# Reading a nanobody interface on a four-helix bundle

The target is a four-helix bundle protein from Bacteroidota, possibly a single domain of it, and the binder is a nanobody. Every structure and binding effect described here is computed rather than measured.

Target sequence: MKGSENIIVKLTFDFALEIINYCETLEANKRFVIANQLLKSGTSIGTNVREAQNAESKKDFIHKFKIAAKEIEETIYWLDLCHFSKSYPDCSHLKTQIQPITKIIKI

Starting nanobody: EVQLLESGGGLVQPGGSLRLSCAASGRTSSIAVMGWFRQAPGKGREFVATIFIEYGYPYYGDSVKGRFTISRDNSKNTAYLQMNSLRAEDTAVYYCAAVTEDDLEELLYNEFPYWGQGTQVTVSS

A model of the two together, with the target as the first chain:
């Protein structure tokens, strides 16, 4: 898989896969609106990290990671809503998985 | 400064198991990530596994996923790599690597600032 040689690229790609799986569970439970929002923000972290690998300047590189950081904050918000909402499927593994990603990207 | 010392390498038959250890010394309280890389003869250095020390979150390279397990013992400042179902293609020098909290930005560039000397793992009949 091209673009997955970097540890942060691999971490964000695997997170995106788990987001997809969780969002499919949300859709199975008729939570379509939250699923759509979480899918967009959760997978956008990895797309911006991948775009940064092709940056042609340090300024562009930093900009892409700043966008990824914004997507992280939005994703955490949606996960918190899922976590504190009664009858939503458990998302604790996603809340754990995003922590190392957050620590690396929000430098 | 952080210093890393690997142990546990050796000769093993295909299908066998080995457990590698990486003991950290120096400013160990600042270590954020520990991991393992390997280099086979004539090949580049390959990512094997990492673990985030605070959360215990592991991550694995595709070629070892399901066969290798990384863990840590924070009281001993040591990371372990349990290698099961070993194959000939696992033959390599295995290097421990680390990133401190102050150096986390190096991971944006896929860089680990601290490395051990390596331990040889040979899988042969």
């Amino acid at each position: 898989m091209k673009g997955s040689e970097n540890i942060i690229v691999k971490l964000t790609f695997d997170f995106a896969l788990e987001i997809i799986n969780y969002c499919e569970t949300l859709e199975a439970n008729k939570r379509f609106v939250i699923a759509n929002q979480l899918l967009k923000s959760g997978t956008s972290i990895g797309t911006n990290v991948r775009e940064a690998q092709n940056a042609e300047s340090k300024k562009d590189f930093i900009h892409k990671f700043k966008i990824a950081a914004k997507e992280i904050e939005e994703t955490i918000y949606w996960l918190d809503l899922c976590h504190f909402s009664k009858s939503y499927p458990d998302c604790s593994h996603l809340k754990t998985q995003i922590q190392p990603i957050t620590k690396i990207i929000k430098i | 400064e952080v210093q890393l010392l690997e142990s546990g390498g050796g000769l093993v038959q295909p299908g066998g198991s080995l457990r590698l250890s990486c003991a950290a010394s120096g400013r160990t309280s600042s270590i954020a990530v520990m991991g393992w890389f390997r280099q086979a003869p004539g090949k580049g250095r390959e990512f094997v596994a990492t673990i985030f020390i605070e959360y215990g979150y592991p991550y694995y390279g595709d070629s070892v996923k399901g066969r290798f397990t990384i863990s840590r013992d924070n009281s001993k400042n040591t990371a372990y790599l349990q290698m099961n179902s070993l194959r000939a293609e696992d033959t390599a020098v295995y290097y421990c690597a680390a990133v401190t909290e102050d150096d986390l930005e190096e991971l944006l560039y896929n860089e680990f600032p601290y490395w051990g000397q390596g331990t040889q793992v040979t899988v042969s009949s």

Numbering runs sequentially along each chain, without an antibody scheme.

The starting design sits on the target mainly through two loops. In CDR2, Phe52 rests against target Leu11, Pro100 and Ile104, with Tyr55, Tyr57 and Tyr59 making neighbouring contacts. In CDR3, Leu108 meets a hydrophobic patch formed by target Phe61, Phe65, Ile104 and Ile105. Binder Glu54 and Glu101 form salt bridges with target Lys103, while framework Phe47 lies against target Lys10.

Each variant mutates the running best nanobody, initially this design, and is compared with it.

## Variant 1

After Tyr57→Val, Leu104→Ile and Leu107→Asn, the predicted affinity is lower. Originally, Tyr57 hydrogen-bonds to target Gln97, Leu104 touches target Lys103, and Leu107 touches target Ile104. The variant has no reliably modelled position. Placing polar asparagine against isoleucine may be costly, but the mutations cannot be separated.

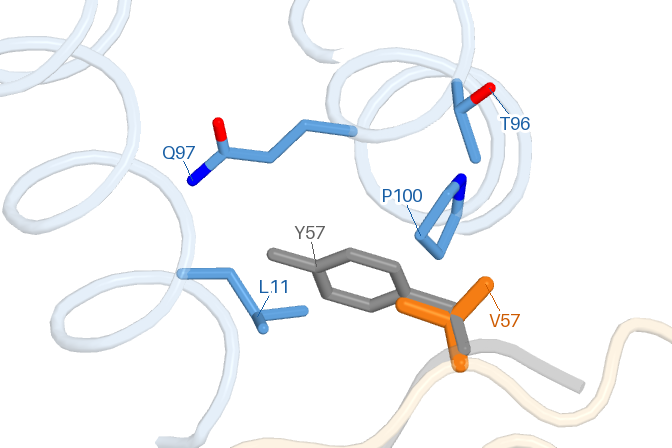
Tyr57→Val, with the old side chain gray, the new one orange, and target Leu11, Thr96, Gln97 and Pro100 blue. Here and below, any dashes link polar atoms that lie close in one sampled model; a bond that most other predictions lack is treated as absent in the text.

## Variant 2

Computed affinity following Tyr55→Trp, Asn110→His and Phe112→Leu turns out lower. Tyr55 normally lies against target Gln99, while Asn110 touches target Asn6 and hydrogen-bonds to the backbone of target Ile7. Phe112 has no consistent partner. The new arrangement is too uncertain to show which mutation matters.

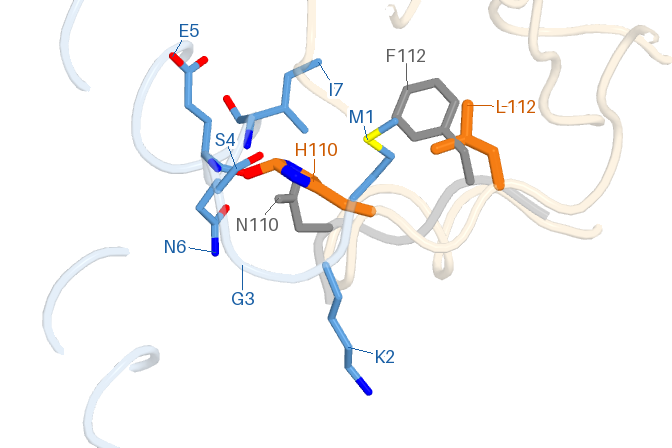
Asn110→His and Phe112→Leu beside target Met1 through Ile7.

## Variant 3

The bottom line on Leu108→Phe is poorer predicted binding. Leucine fits against target Phe61, Phe65, Ile104 and Ile105, whereas the variant cannot be placed with confidence. Phenylalanine is also hydrophobic, so this patch probably discriminates by shape as well.

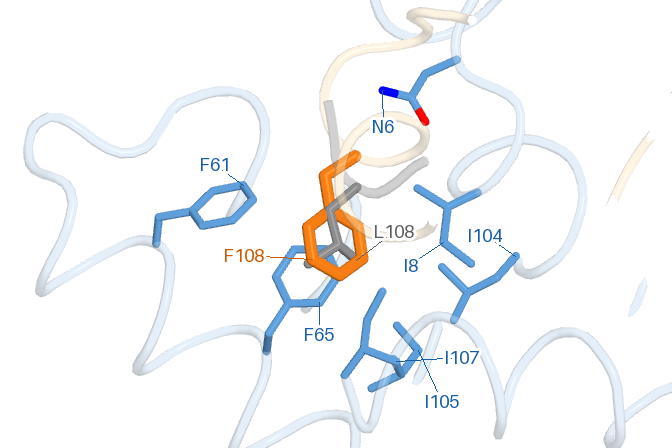
Leu108→Phe among target Phe61, Phe65, Ile104 and Ile105.

## Variant 4

The expected consequence of Tyr59→Phe is roughly preserved binding. Tyrosine touches target Leu11 and Asp14, and phenylalanine touches target Lys10 and Leu11. The hydroxyl appears dispensable here, but without a gain the starting design remains the running best.

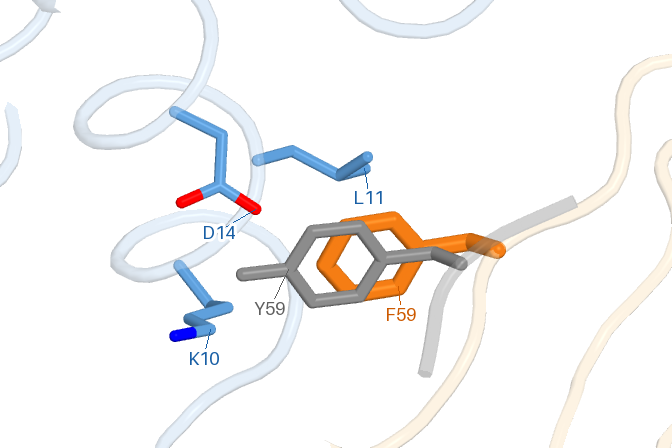
Tyr59→Phe beside target Lys10, Leu11 and Asp14.

## Variant 5

For Glu54→Arg, Tyr55→Phe and Asn110→Val, the call is that predicted binding is down. Arginine puts a positive charge where Glu54 pairs with target Lys103, which may cause repulsion. The side chains meeting target Gln99, Asn6 and Ile7 also change, and no dependable structure settles the cause.

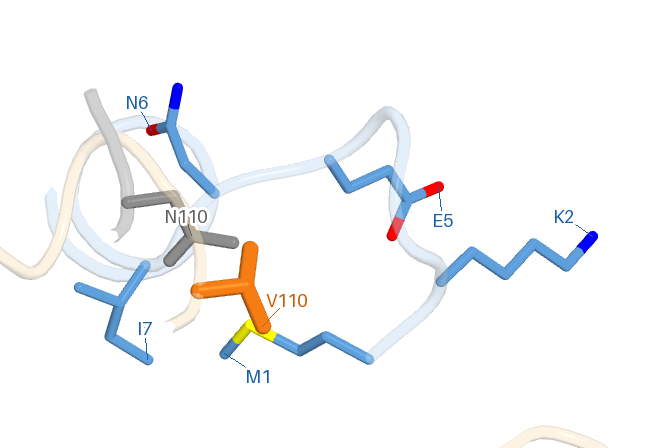
Asn110→Val near target Glu5, Asn6 and Ile7.

## Variant 6

After Asn110→Gly, the modelled affinity is higher. Asparagine leans on target Asn6 and hydrogen-bonds to the backbone of target Ile7, while glycine only grazes target Met1 and Asn6. Binder Tyr57 also loses its hydrogen bond to target Gln97.

These losses do not explain the gain. Perhaps glycine relieves crowding or permits a more comfortable turn in CDR3. Gly110 is carried forward in the running best.

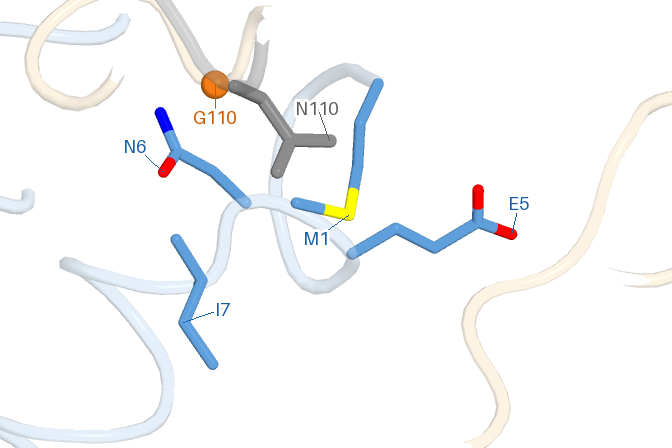
Asn110→Gly near target Met1, Asn6 and Ile7.

## Variant 7

Predicted affinity following Tyr57→Asn, Glu101→Asp and Tyr109→Met turns out far lower. The rings touching target Gln97 and Phe61 disappear, and the acid paired with target Lys103 shortens. Any of these could contribute, since the new contacts are uncertain.

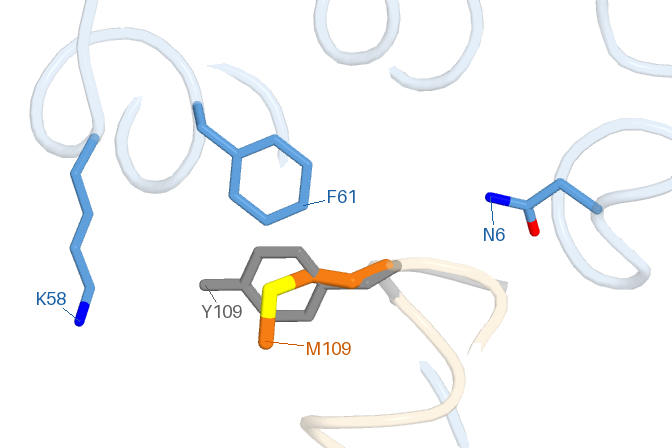
Tyr109→Met beside target Asn6, Lys58 and Phe61.

## Variant 8

The bottom line on Phe52→Ser, Tyr55→Phe and Tyr57→Phe is much poorer computed binding. Small, polar serine probably cannot span target Leu11, Pro100 and Ile104 as Phe52 does. However, the tyrosines beside target Gln97, Gln99 and Pro100 also lose their hydroxyls, and no clear binding geometry emerges.

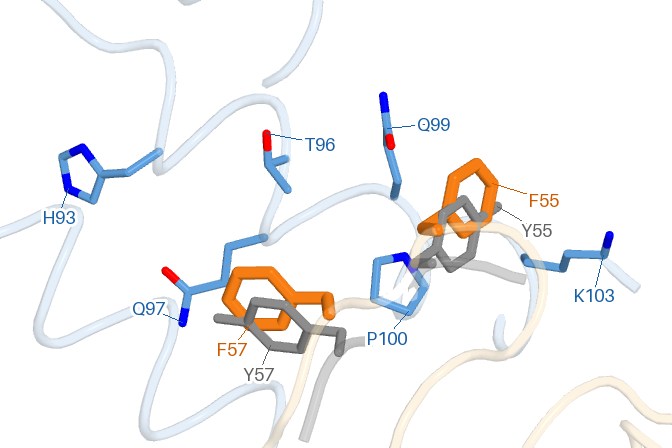
Tyr57→Phe and Tyr55→Phe near target Gln97, Gln99 and Pro100.

## Variant 9

The predicted consequence of Leu108→Phe, now alongside Gly110, is greatly weakened binding. Here leucine contacts target Phe61, Phe65 and Ile104, and its backbone hydrogen-bonds to target Asn6. Phenylalanine again yields no trustworthy placement, suggesting that Gly110 does not help accommodate it.

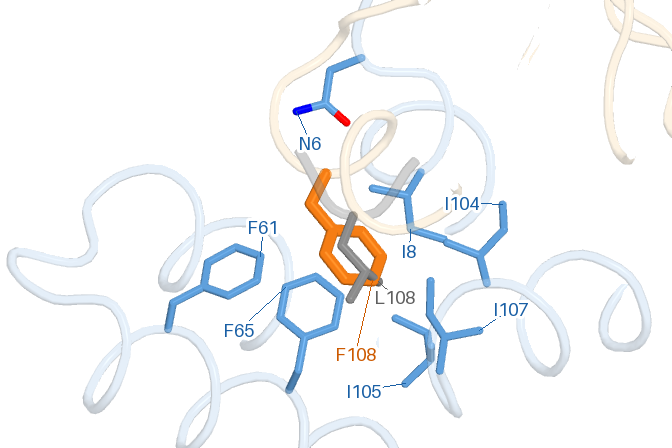
Leu108→Phe with target Asn6, Phe61, Phe65 and Ile104.

## Variant 10

For Tyr55→Ser, Leu104→Trp and Gly110→Phe, modelled binding is sharply down. The variant removes a ring from target Gln99 and Pro100, adds bulk where Leu104 meets target Lys103 and Ile107, and gives up the glycine near target Asn6. Lost packing and crowding are both plausible, but the structure is unresolved.

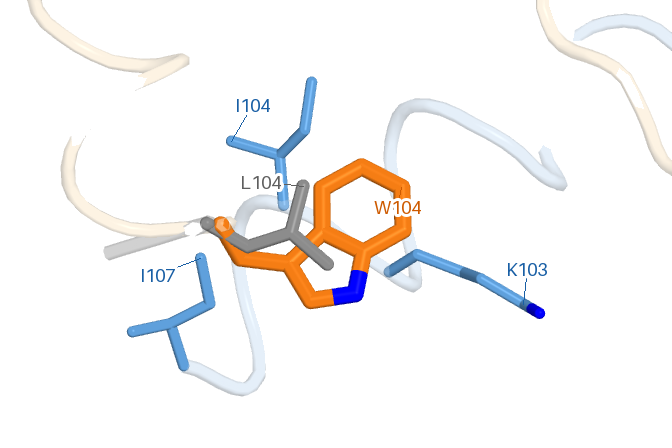
Leu104→Trp beside target Lys103, Ile104 and Ile107.

## Variant 11

After Tyr57→Phe, Leu104→Val and Gly110→Lys, the expected affinity is much lower. The ring by target Gln97 loses its hydroxyl, and the side chain against target Lys103 and Ile107 shrinks. Lysine may also undo the benefit of glycine, though no reliable model confirms this.

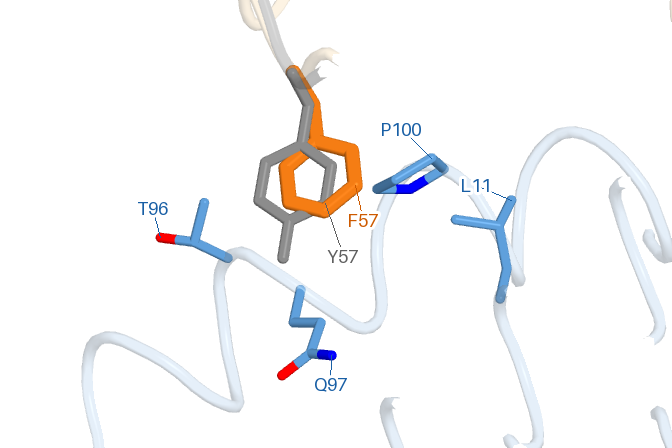
Tyr57→Phe near target Thr96, Gln97 and Pro100.

## Variant 12

Computed affinity following Glu105→Leu, Leu107→Phe and Leu108→Tyr turns out far lower. Glu105 only brushes target Ile107, but the leucines together cover target Ile7, Phe61, Phe65 and Ile104. The rigid replacement rings may fit this surface badly, although their positions remain undetermined.

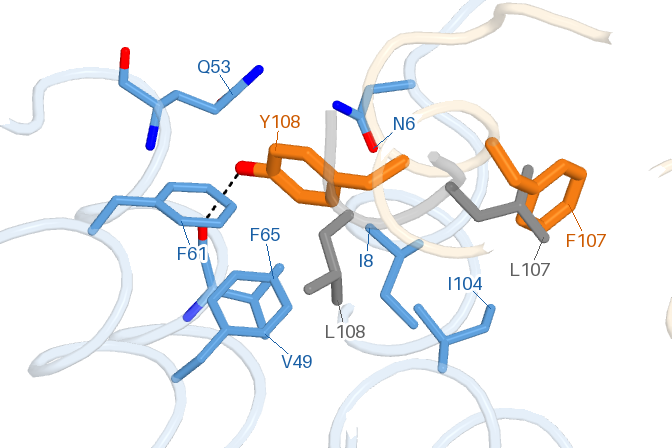
Leu108→Tyr and Leu107→Phe among target Phe61, Phe65 and Ile104.

## Variant 13

The bottom line on Tyr109→Asn is poorer predicted binding. Tyrosine rests on target Phe61, whereas asparagine merely skims target Met1, Asn6 and Phe61. Elsewhere, binder Phe47 loses contact with target Ile7, and binder Tyr59 gains a hydrogen bond to the backbone of target Leu11. That bond apparently cannot repay the lost packing.

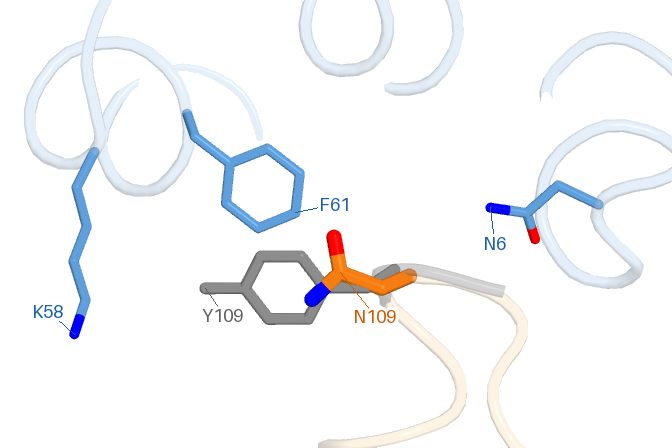
Tyr109→Asn beside target Asn6, Lys58 and Phe61.

## Variant 14

The predicted consequence of Leu108→Trp is greatly strengthened binding. Tryptophan keeps leucine's contacts with target Phe61, Phe65 and Ile104, along with the backbone hydrogen bond to target Asn6. It also reaches target Ile105 and Ile107 and hydrogen-bonds to the backbone of target Ile104.

Its indole ring offers both a broad hydrophobic face and an NH donor, which may explain why it differs so much from phenylalanine. Although binder Asp62 loses a salt bridge to target Lys10, Trp108 joins Gly110 in the running best.

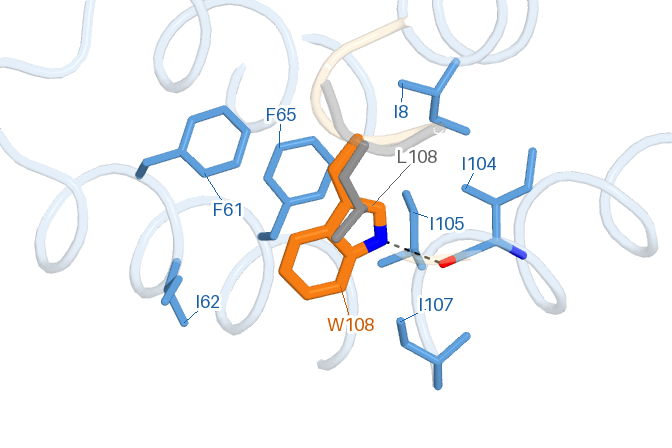
Leu108→Trp among target Phe61, Phe65, Ile104, Ile105 and Ile107.

## Variant 15

For Tyr57→Leu, the call is that computed binding is about flat. Leucine keeps the contact with target Pro100 and trades target Gln97 for Thr96. An aromatic ring seems unnecessary here, and the running best is unchanged.

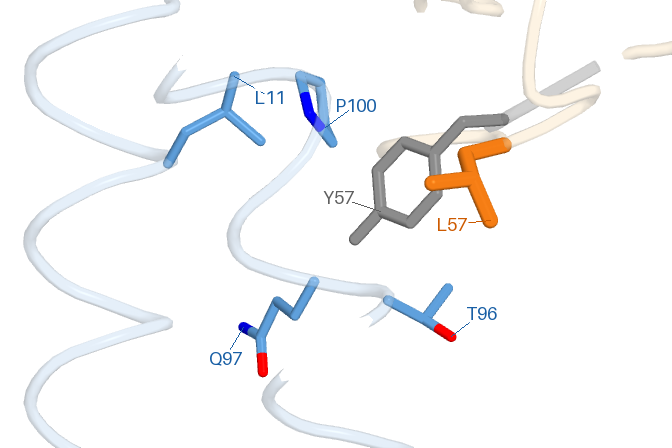
Tyr57→Leu near target Thr96, Gln97 and Pro100.

## Variant 16

After Tyr57→Val, Glu105→Asn and Trp108→Ile, the predicted affinity is far lower. Val57 loses the contacts with target Gln97 and Pro100. Asn105 exchanges packing against target Ile107 for hydrogen bonds to the target backbone at Ile104 and Lys106. Ile108 stays on the hydrophobic patch but lacks tryptophan's hydrogen bond to target Ile104 and its reach to target Ile107.

Elsewhere, binder Tyr59 leaves target Asp14, binder Leu104 leaves target Ile107, and binder Lys65 approaches the like-charged target Lys10. Losing tryptophan plausibly contributes, but its share is not isolated.

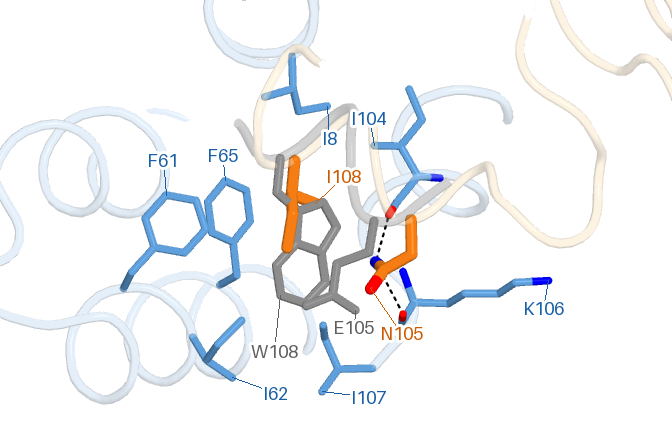
Trp108→Ile and Glu105→Asn with target Phe61, Ile104, Lys106 and Ile107.

## Variant 17

Modelled affinity following Tyr59→Arg turns out much lower. Tyrosine lies across target Lys10, Leu11 and Asp14, hydrogen-bonding to that aspartate and to the lysine's backbone. Arginine forms a salt bridge with target Asp14 and still touches Leu11, but loses target Lys10. The flat ring may matter more than the charge pair, and the nearby lysine may disfavor another positive charge.

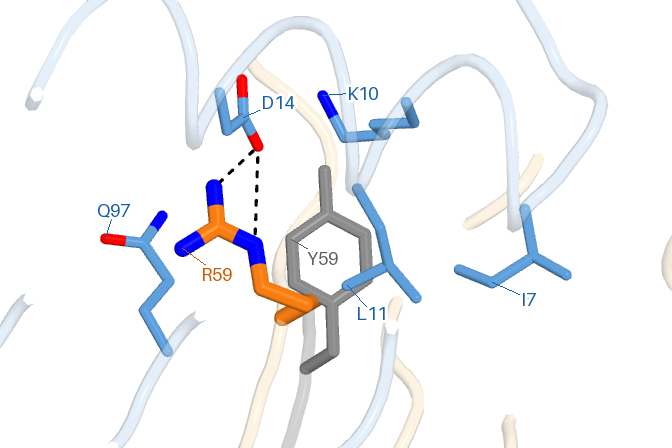
Tyr59→Arg beside target Lys10, Leu11 and Asp14.

## Variant 18

The bottom line on Tyr109→Phe is much poorer expected binding. Both rings rest against target Phe61, so the contacts do not explain the loss. The hydroxyl seems to matter in some way they do not capture.

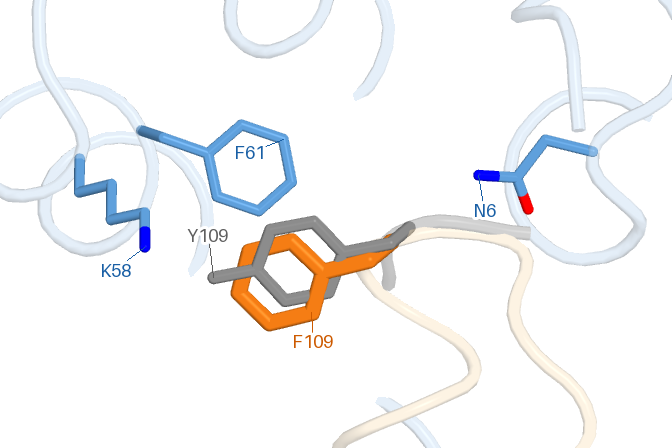
Tyr109→Phe beside target Asn6, Lys58 and Phe61.

## Variant 19

The computed consequence of Tyr55→Trp, Tyr57→Leu and Tyr59→Phe is strengthened binding. Where Tyr55 touches only target Gln99, Trp55 also covers target Pro100 and Lys103. Leu57 shifts from target Gln97 to Thr96 while keeping Pro100. Phe59 gives up tyrosine's hydrogen bonds but stays against target Lys10, Leu11 and Asp14.

Leu57 and Phe59 are each about neutral alone, the latter in the starting design, so tryptophan's wider coverage is a possible explanation. Trp55 is never tested alone, however, so the gain belongs to the combination. All three mutations are carried forward.

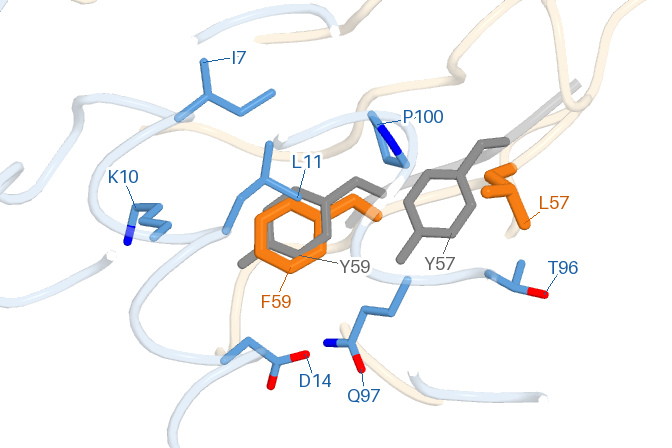
Tyr59→Phe and Tyr57→Leu with target Lys10, Leu11, Asp14, Thr96 and Pro100.

## The resulting design

The overall best is variant 19, carrying Tyr55→Trp, Tyr57→Leu, Tyr59→Phe, Leu108→Trp and Asn110→Gly. Its interface is modelled with confidence, and it is predicted to bind far better than the start.

Final sequence: EVQLLESGGGLVQPGGSLRLSCAASGRTSSIAVMGWFRQAPGKGREFVATIFIEWGLPFYGDSVKGRFTISRDNSKNTAYLQMNSLRAEDTAVYYCAAVTEDDLEELWYGEFPYWGQGTQVTVSS

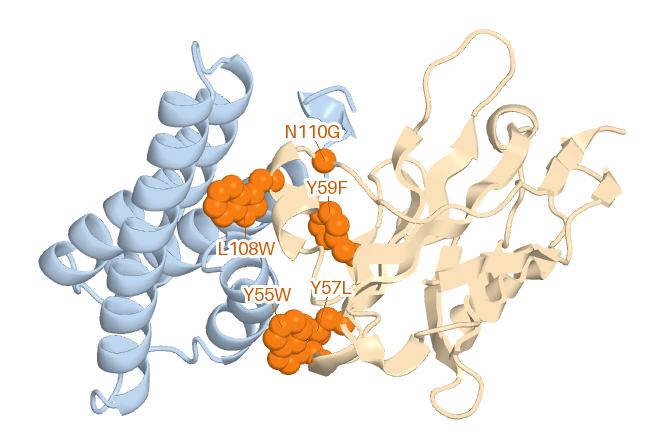
The final complex, with the target pale blue, the binder pale orange and the side chains that differ from the start as orange spheres.

## What this target wants from a binder

In CDR3, the predictions favor tryptophan at 108, covering the hydrophobic patch around target Phe61 and Phe65 while hydrogen-bonding to the backbone of target Ile104. They also favor tyrosine at binder position 109, hydroxyl included, and glycine at 110.

In CDR2, they favor an aromatic ring at 59 against target Lys10, Leu11 and Asp14, with binder Trp55, Leu57 and Phe59 doing best as a set. Binder Phe52, Leu104 and Leu107 supply further packing, and binder Glu54 and Glu101 pair with target Lys103. Keeping these five looks prudent, although they are only mutated in combinations.

The predictions argue against phenylalanine at binder position 108, arginine at 59, and phenylalanine or asparagine at 109. They also suggest avoiding any trade of established ring packing for a new salt bridge or hydrogen bond.